Interviewer: The starting design is a 76-residue minibinder against a bacterial DUF4440 domain-containing protein.

Target: MSLDEQAVRNVIAEWQAATLAGDLPRVLALMTDDVVYLTAGQPPFGKEQFAAAFQAMAGRNVRIEPTSEVEEVQVVGDMAYCRTHIRVTVTVGHQQPRIRSGHTLTIFRKQSDGRWLLARDANLMTMEA

Starting design: SEKEEVKKQFEEMKEKYKDQDEDFEDFFEEEIDELKEDDNVEPYKNFADFLLNILKSNGGKLSLEELIVEVVTQFF

This is the structural model for those sequences.
Amino acid sequence: MSLDEQAVRNVIAEWQAATLAGDLPRVLALMTDDVVYLTAGQPPFGKEQFAAAFQAMAGRNVRIEPTSEVEEVQVVGDMAYCRTHIRVTVTVGHQQPRIRSGHTLTIFRKQSDGRWLLARDANLMTMEA
Amino acid sequence: SEKEEVKKQFEEMKEKYKDQDEDFEDFFEEEIDELKEDDNVEPYKNFADFLLNILKSNGGKLSLEELIVEVVTQFF
């Protein structure tokens, strides 16, 4: 496994840890400023809308417990793509936990300082409705 | 003002969806109350737009719990 592939896998792991911790600054640090998210039911959205939604959930009694299985990582120069199967358990207040799962396809870009950041994300989890 | 426009968005969502799930009333009133106390309006505008898109996409037939779960799934 190349150093670049390991670095991409480490970003995915940090994303999961930061989300479990509800730590918005840590999650924001893992994406490019021009990031684009593609999900069903939203027009393409970026860093500002992600931050607003994440912050709104952090201010509520919502527990987010993600797990992920990285199925494929391919590095081509300063770009990489990753296919991940994600399962998230969401608990709102004292209600029964709800589970969502599905795949994401993610594009990462290596920055001039050597960090790998998430640049594009296609989230198919909402397709399970 | 921009703050009043965002407040109006939340009030409209509250009135439109409270009959589907009475928990929406408290949810949107809390957002309005927080908006009143915050000089930074942009996060509230972004969140209101985000919620409207989810509610429109689901034919307006979500409980509050389901709306929250849909928001969270978009973080991945």

How does it sit?

Designer: The binder's helix 4 and terminal Phe76 lie along a hydrophobic surface that includes target Met57, Ile64 and Val90. Helix 3 covers the region around target Phe45 and Ala53, while glutamates from helices 2 and 4 pair with target Arg60, Arg98 and Arg100. All structures and binding effects here are computed, not measured.

Interviewer: What does proline 43 to alanine do in the binder's helix 3?

Designer: It scores below the starting design. Proline only grazes target Ala52, whereas alanine rests against target Glu48. Binder Gln74 gains hydrogen bonds, but binder Glu31 loses its salt bridge to target Arg60, and helix 3 loses some hydrophobic contact. Those losses may outweigh the gains.

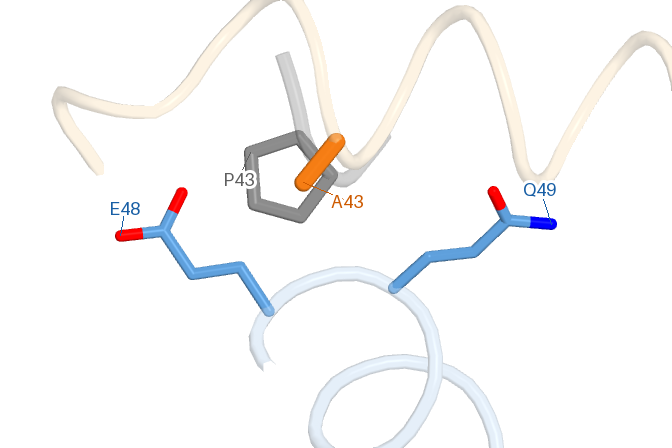
Proline 43 to alanine near target Glu48 and Gln49, with the old side chain gray, the new one orange and target residues blue. The close-ups each come from a single predicted structure, whose polar contacts are dashed; the text goes by what most predictions agree on, which may be fewer bonds.

Interviewer: And phenylalanine 76 to leucine, at the binder's tip?

Designer: The modelled interface deteriorates. The ring reaches target Thr19, Ile64, Pro66, Ile86 and Val88, of which leucine keeps only Val88. Neighboring binder Phe75 also loses its backbone hydrogen bond to target Trp15. Leucine is hydrophobic too, but apparently too small for this pocket.

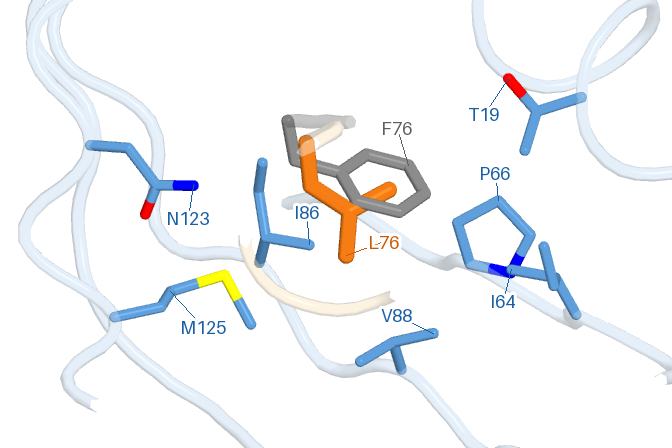
Phenylalanine 76 to leucine among target Thr19, Ile64, Pro66, Ile86 and Val88.

Interviewer: What about proline 43 to arginine?

Designer: This design is predicted to bind better and becomes the working design. Arginine lies against target Ala52 and Gln55 and hydrogen-bonds to the latter. Its length and polar tip probably let it use surface that proline hardly reaches, although binder Phe50 gives up a backbone hydrogen bond to target Gln42.

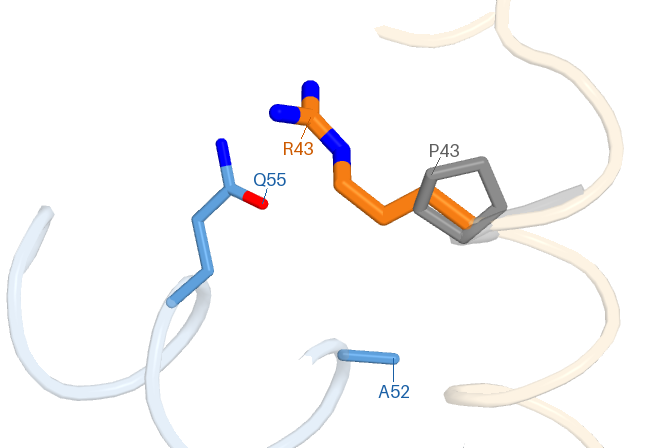
Proline 43 to arginine beside target Ala52 and Gln55.

Interviewer: With Arg43 in place, how does glutamine 74 to tyrosine fare in helix 4?

Designer: It scores below the working design. Glutamine hydrogen-bonds to target Thr39 and Gln42. Tyrosine touches both, along with target Phe45, but forms neither bond. Binder Ile68, Phe75 and Phe76 also lose contacts. A bulky ring seems a poor trade for a flexible polar group here.

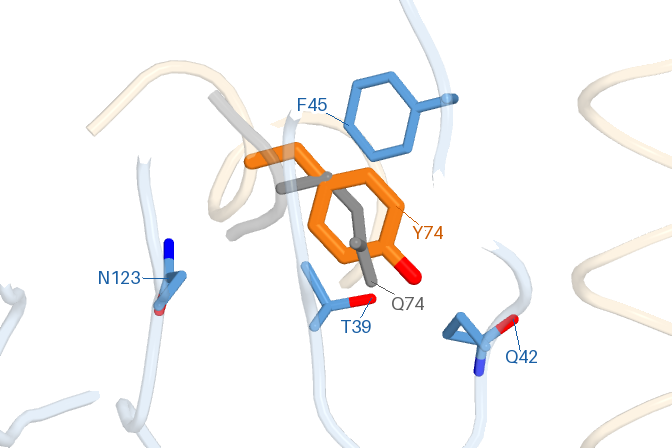
Glutamine 74 to tyrosine near target Thr39, Gln42 and Phe45.

Interviewer: Next door, what comes of phenylalanine 75 to tyrosine?

Designer: Predicted binding is far worse. Phenylalanine nestles among target Phe50, Ala53, Phe54, Met57 and Ile64. Tyrosine adds a hydrogen bond to the backbone of target Ala53 but loses Met57. Burying a hydroxyl in such oily surroundings likely costs more than that bond repays.

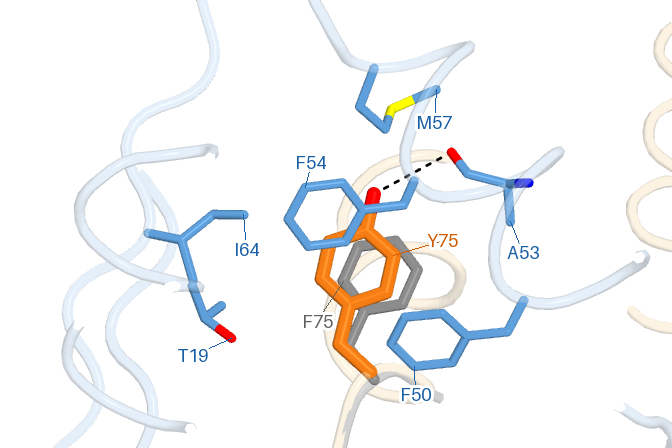
Phenylalanine 75 to tyrosine among target Phe50, Ala53, Phe54, Met57 and Ile64.

Interviewer: And valine 69 to tryptophan, in the same helix?

Designer: The modelled interface deteriorates sharply. Both side chains meet target Val90, Arg98 and Arg100, so those contacts don't explain it. Elsewhere, binder Phe47, Glu65 and Thr73 lose packing against target Met57, Arg98 and Met125, respectively, which suggests that the large ring disturbs the surrounding fit.

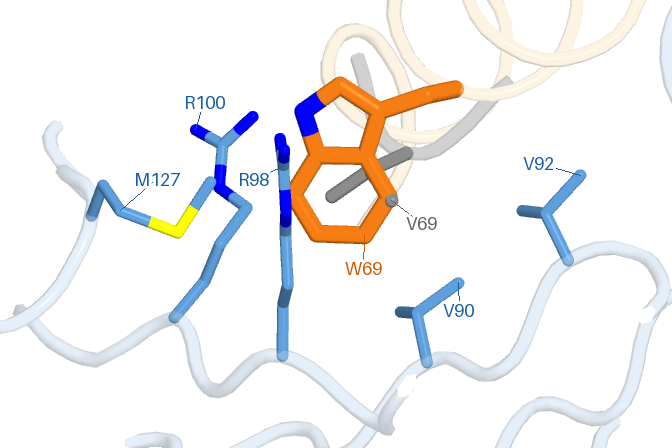
Valine 69 to tryptophan beside target Val90, Arg98 and Arg100.

Interviewer: How does glutamine 74 to methionine compare?

Designer: It scores about the same, so Gln74 stays. Methionine keeps contact with target Thr39 and Phe45 without glutamine's hydrogen bonds. Binder Ile54 gains a backbone hydrogen bond to target Gln42, while binder Arg43 loses its bond to target Gln55. A flexible chain may fit well enough to offset the missing polarity.

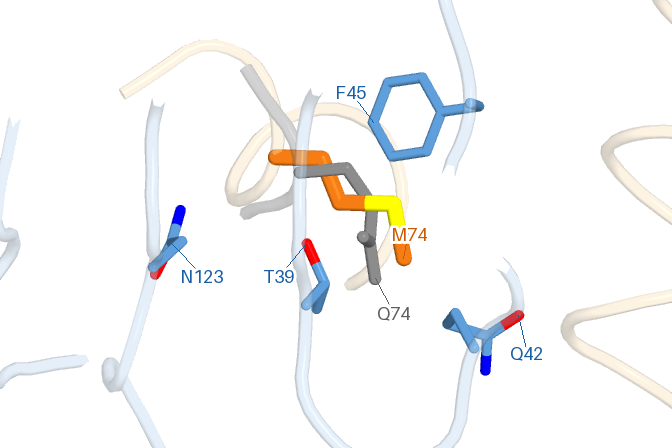
Glutamine 74 to methionine near target Thr39, Gln42 and Phe45.

Interviewer: Back in helix 3, what about arginine 43 to isoleucine?

Designer: That design is predicted to bind worse. Isoleucine still touches target Ala52, but both the packing and the hydrogen bond with target Gln55 disappear. This supports the idea that reach matters here, and that a short hydrophobic side chain cannot supply it.

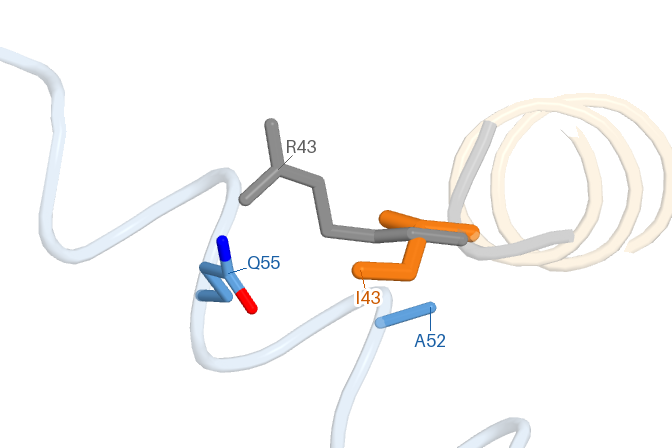
Arginine 43 to isoleucine beside target Ala52 and Gln55.

Interviewer: What happens with glutamate 65 to serine in helix 4?

Designer: It scores below the working design. Glutamate lies along target Val92, Gln95 and Arg98, forming a salt bridge with the arginine. Serine keeps Val92 and hydrogen-bonds to the other two, but these neutral bonds apparently cannot replace the charge pairing and broader contact.

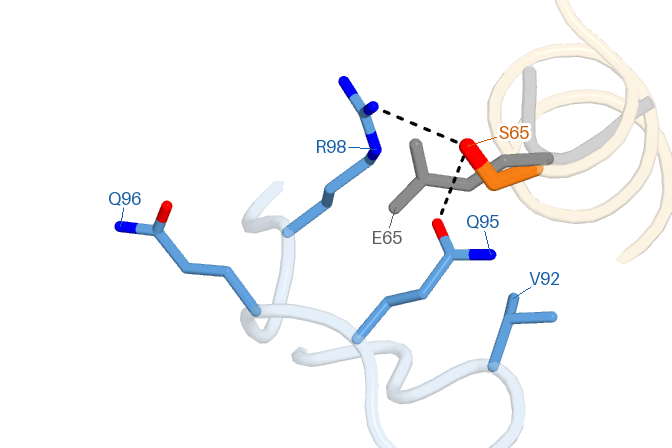
Glutamate 65 to serine near target Val92, Gln95 and Arg98.

Interviewer: And glutamate 65 to leucine?

Designer: This one scores far below the working design. The binder shifts, and leucine meets target Arg60, Val62 and Val92, leaving Gln95 and Arg98. Binder Glu66 takes over the salt bridge to target Arg98, but binder Arg43 comes away from target Ala52 and Gln55. Glu65 may therefore help position the whole binder.

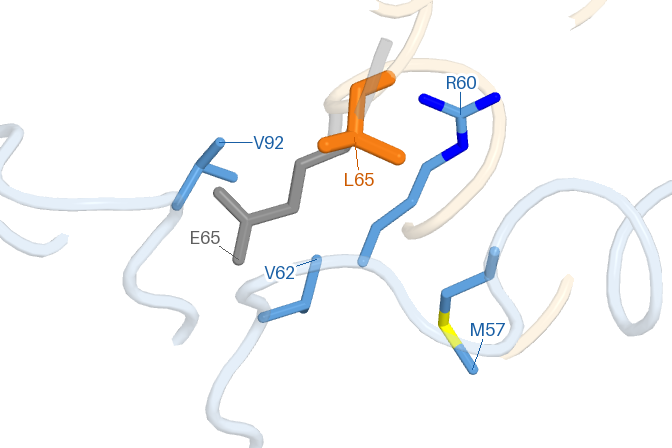
Glutamate 65 to leucine near target Met57, Arg60, Val62 and Val92.

Interviewer: A turn along that helix, how does isoleucine 68 to tryptophan do?

Designer: It is predicted to bind far worse. Isoleucine fits against target Met57, Val62 and Val92. Tryptophan loses Val62 and extends to target Ala56 and Arg60, while binder Phe47 and Val71 lose contact with target Met57. The ring probably crowds its neighbors off that methionine.

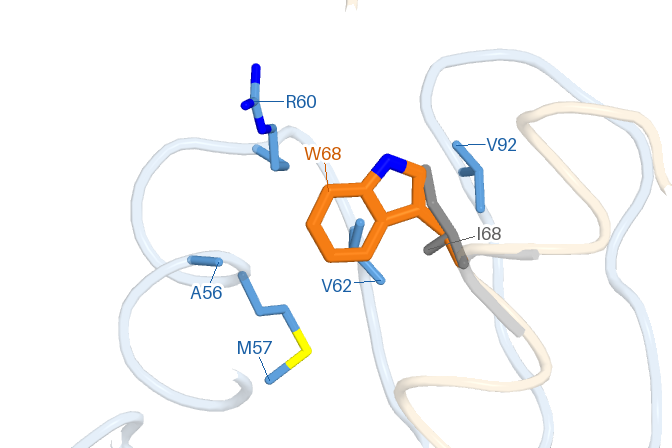
Isoleucine 68 to tryptophan among target Ala56, Met57, Arg60, Val62 and Val92.

Interviewer: What about asparagine 46 to histidine in helix 3?

Designer: Predicted binding is essentially unchanged, and Asn46 stays. Histidine keeps asparagine's contact with target Gln49 and adds contact and a hydrogen bond with target Glu48. Other contacts come and go, and the new bond may be worth little if water competes for it.

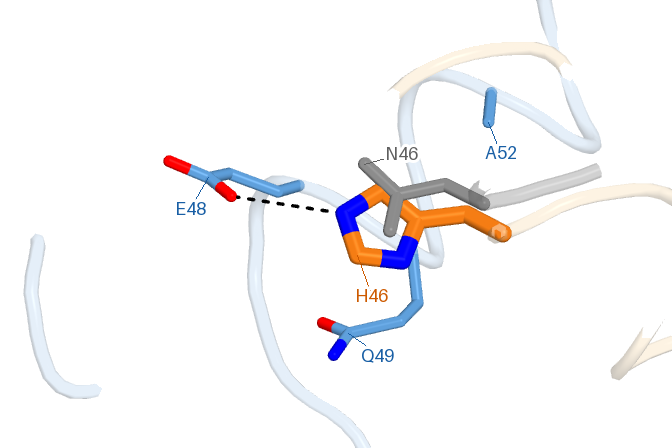
Asparagine 46 to histidine beside target Glu48, Gln49 and Ala52.

Interviewer: What does glutamate 65 to histidine give?

Designer: The modelled interface deteriorates. Histidine preserves the contacts with target Val92, Gln95 and Arg98, and only the salt bridge goes. That makes it the clearest sign that the negative charge itself matters here, consistent with the serine and leucine replacements.

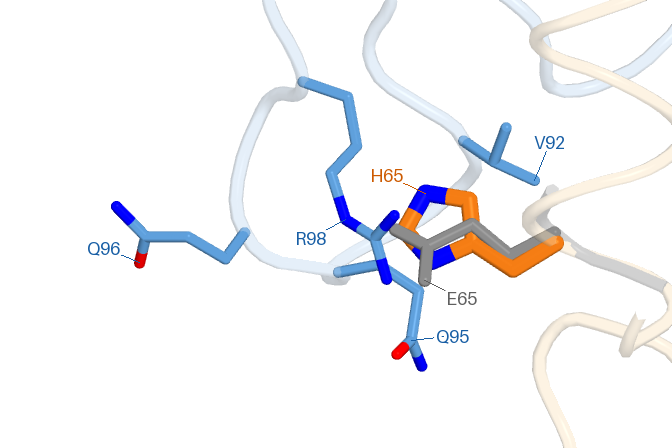
Glutamate 65 to histidine near target Val92, Gln95 and Arg98.

Interviewer: And valine 69 to glutamate?

Designer: It scores below the working design. Glutamate still touches target Val90 and forms salt bridges with target Arg98 and Arg100. However, valine's packing against Arg100 is gone, and binder Glu65 loses its own bridge to Arg98. The acids may compete for that partner. Together with the tryptophan result, this points to a compact hydrophobic residue here.

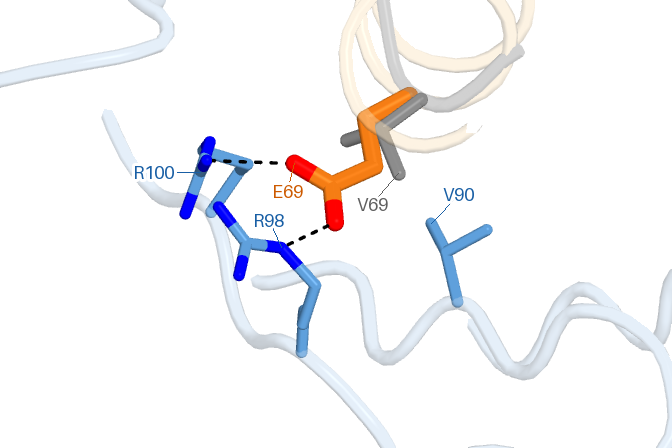
Valine 69 to glutamate beside target Val90, Arg98 and Arg100.

Interviewer: How does glutamine 74 to lysine fare?

Designer: The modelled interface improves, and Lys74 joins Arg43 in the working design. Lysine lies against target Thr39 and Phe45 and hydrogen-bonds to target Gln42, though no longer to Thr39. It may combine methionine's flexible hydrocarbon stretch with a useful polar tip. Binder Ile68, Phe75 and Phe76 each lose some contact, so contacts alone don't explain the gain.

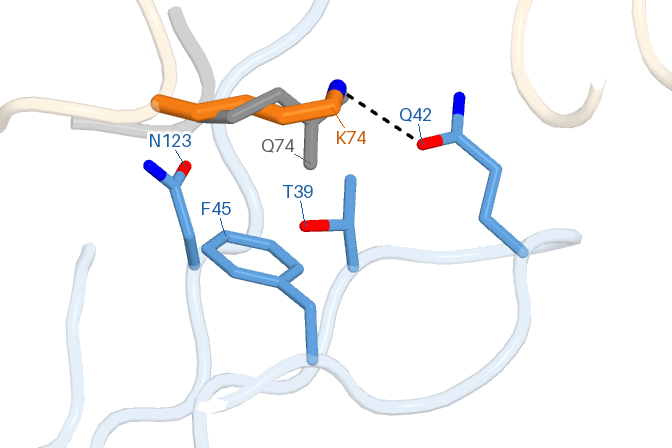
Glutamine 74 to lysine near target Thr39, Gln42 and Phe45.

Interviewer: From there, what does phenylalanine 75 to isoleucine do?

Designer: The design is predicted to bind far worse. Isoleucine retains target Phe50, Ala53 and Phe54 but loses Met57 and the backbone hydrogen bond to target Trp15. Binder Lys74 also loses its bond to target Gln42. As tyrosine lost Met57 too, the pocket seems to need both phenylalanine's shape and its nonpolar edge.

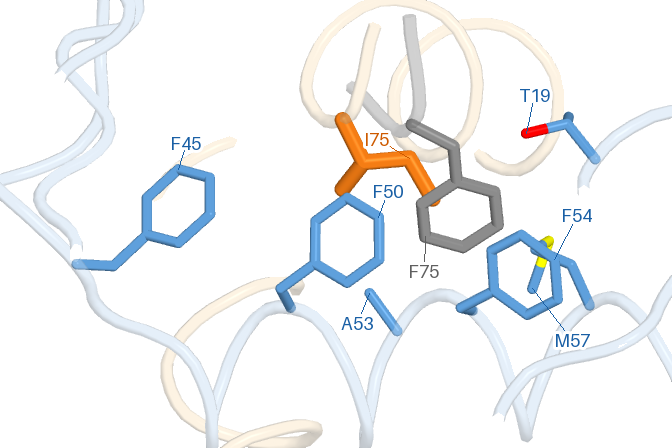
Phenylalanine 75 to isoleucine among target Phe50, Ala53, Phe54 and Met57.

Interviewer: Over in helix 2, what about glutamate 31 to glutamine?

Designer: It scores far below the working design. Glutamate forms a salt bridge with target Arg60, whereas glutamine, similar in size but neutral, only brushes it. Some helix 3 contacts also rearrange, but the missing charge is the likeliest cause, even with binder Glu30 available to the same arginine.

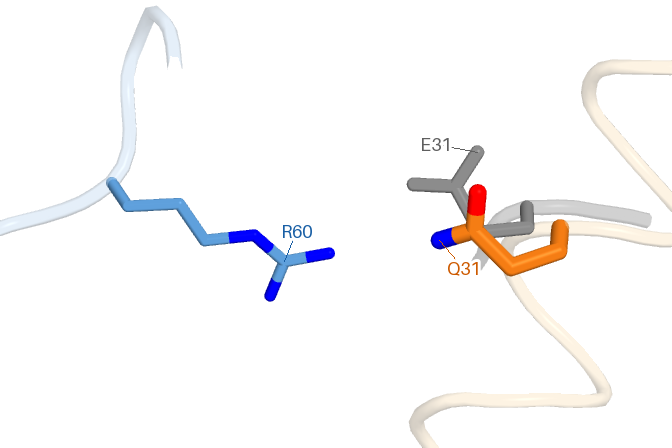
Glutamate 31 to glutamine beside target Arg60.

Interviewer: And the binder's phenylalanine 50 to leucine, in helix 3?

Designer: It scores about level, so phenylalanine stays. Leucine keeps contact with target Phe45 and loses target Ala53, while binder Lys74 loses packing against target Thr39. This position appears more tolerant of a smaller hydrophobic side chain than binder positions 75 and 76.

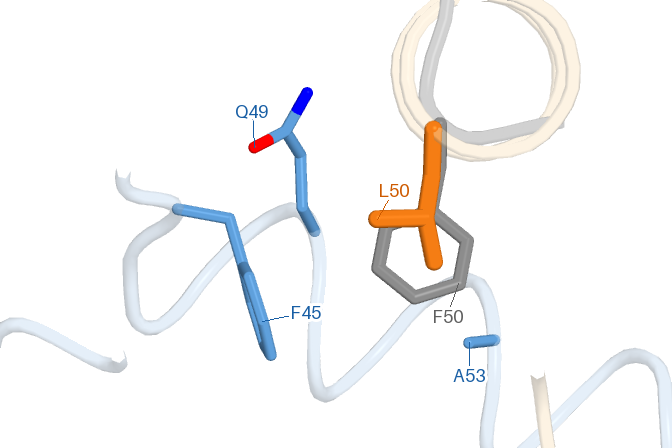
Binder phenylalanine 50 to leucine near target Phe45, Gln49 and Ala53.

Interviewer: Which design is best overall?

Designer: The one carrying proline 43 to arginine and glutamine 74 to lysine. It is predicted to bind far better than the start, and its interface is modelled with confidence.

Final design: SEKEEVKKQFEEMKEKYKDQDEDFEDFFEEEIDELKEDDNVERYKNFADFLLNILKSNGGKLSLEELIVEVVTKFF

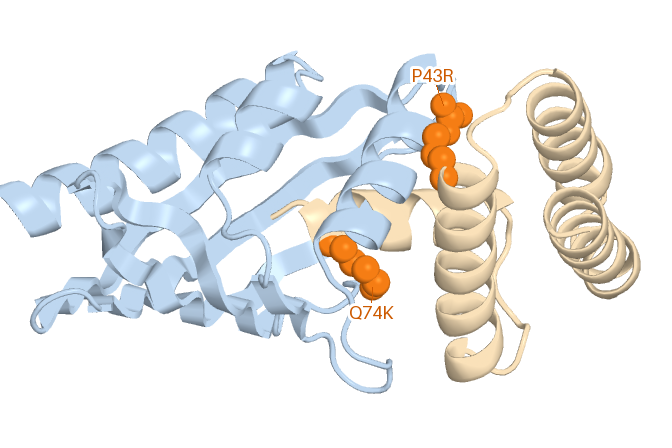
The final complex, with the target pale blue, the binder pale orange, and binder Arg43 and Lys74 as orange spheres.

Interviewer: So what does this target want from a binder?

Designer: The predictions favor a closely fitted hydrophobic center bordered by acids. On the binder, that means phenylalanines at 75 and 76 for the pockets around target Phe54 and Ile64, and compact hydrophobic residues at 68 and 69. It also means glutamates at 31 and 65, facing target Arg60 and Arg98.

They also favor long, flexible side chains with charged tips at binder positions 43 and 74: arginine reaching target Gln55, and lysine lying along target Thr39 and Phase45 to reach Gln42. Binder positions 46 and 50 show some latitude, accepting histidine and leucine, respectively.

The models argue against tryptophan at binder position 68 or 69, tyrosine at 74 or 75, smaller side chains at 75 or 76, and alanine or isoleucine at 43. They also disfavor neutralizing Glu31 or Glu65, or adding an acid at 69. A new hydrogen bond or salt bridge has to be weighed against the contacts it displaces.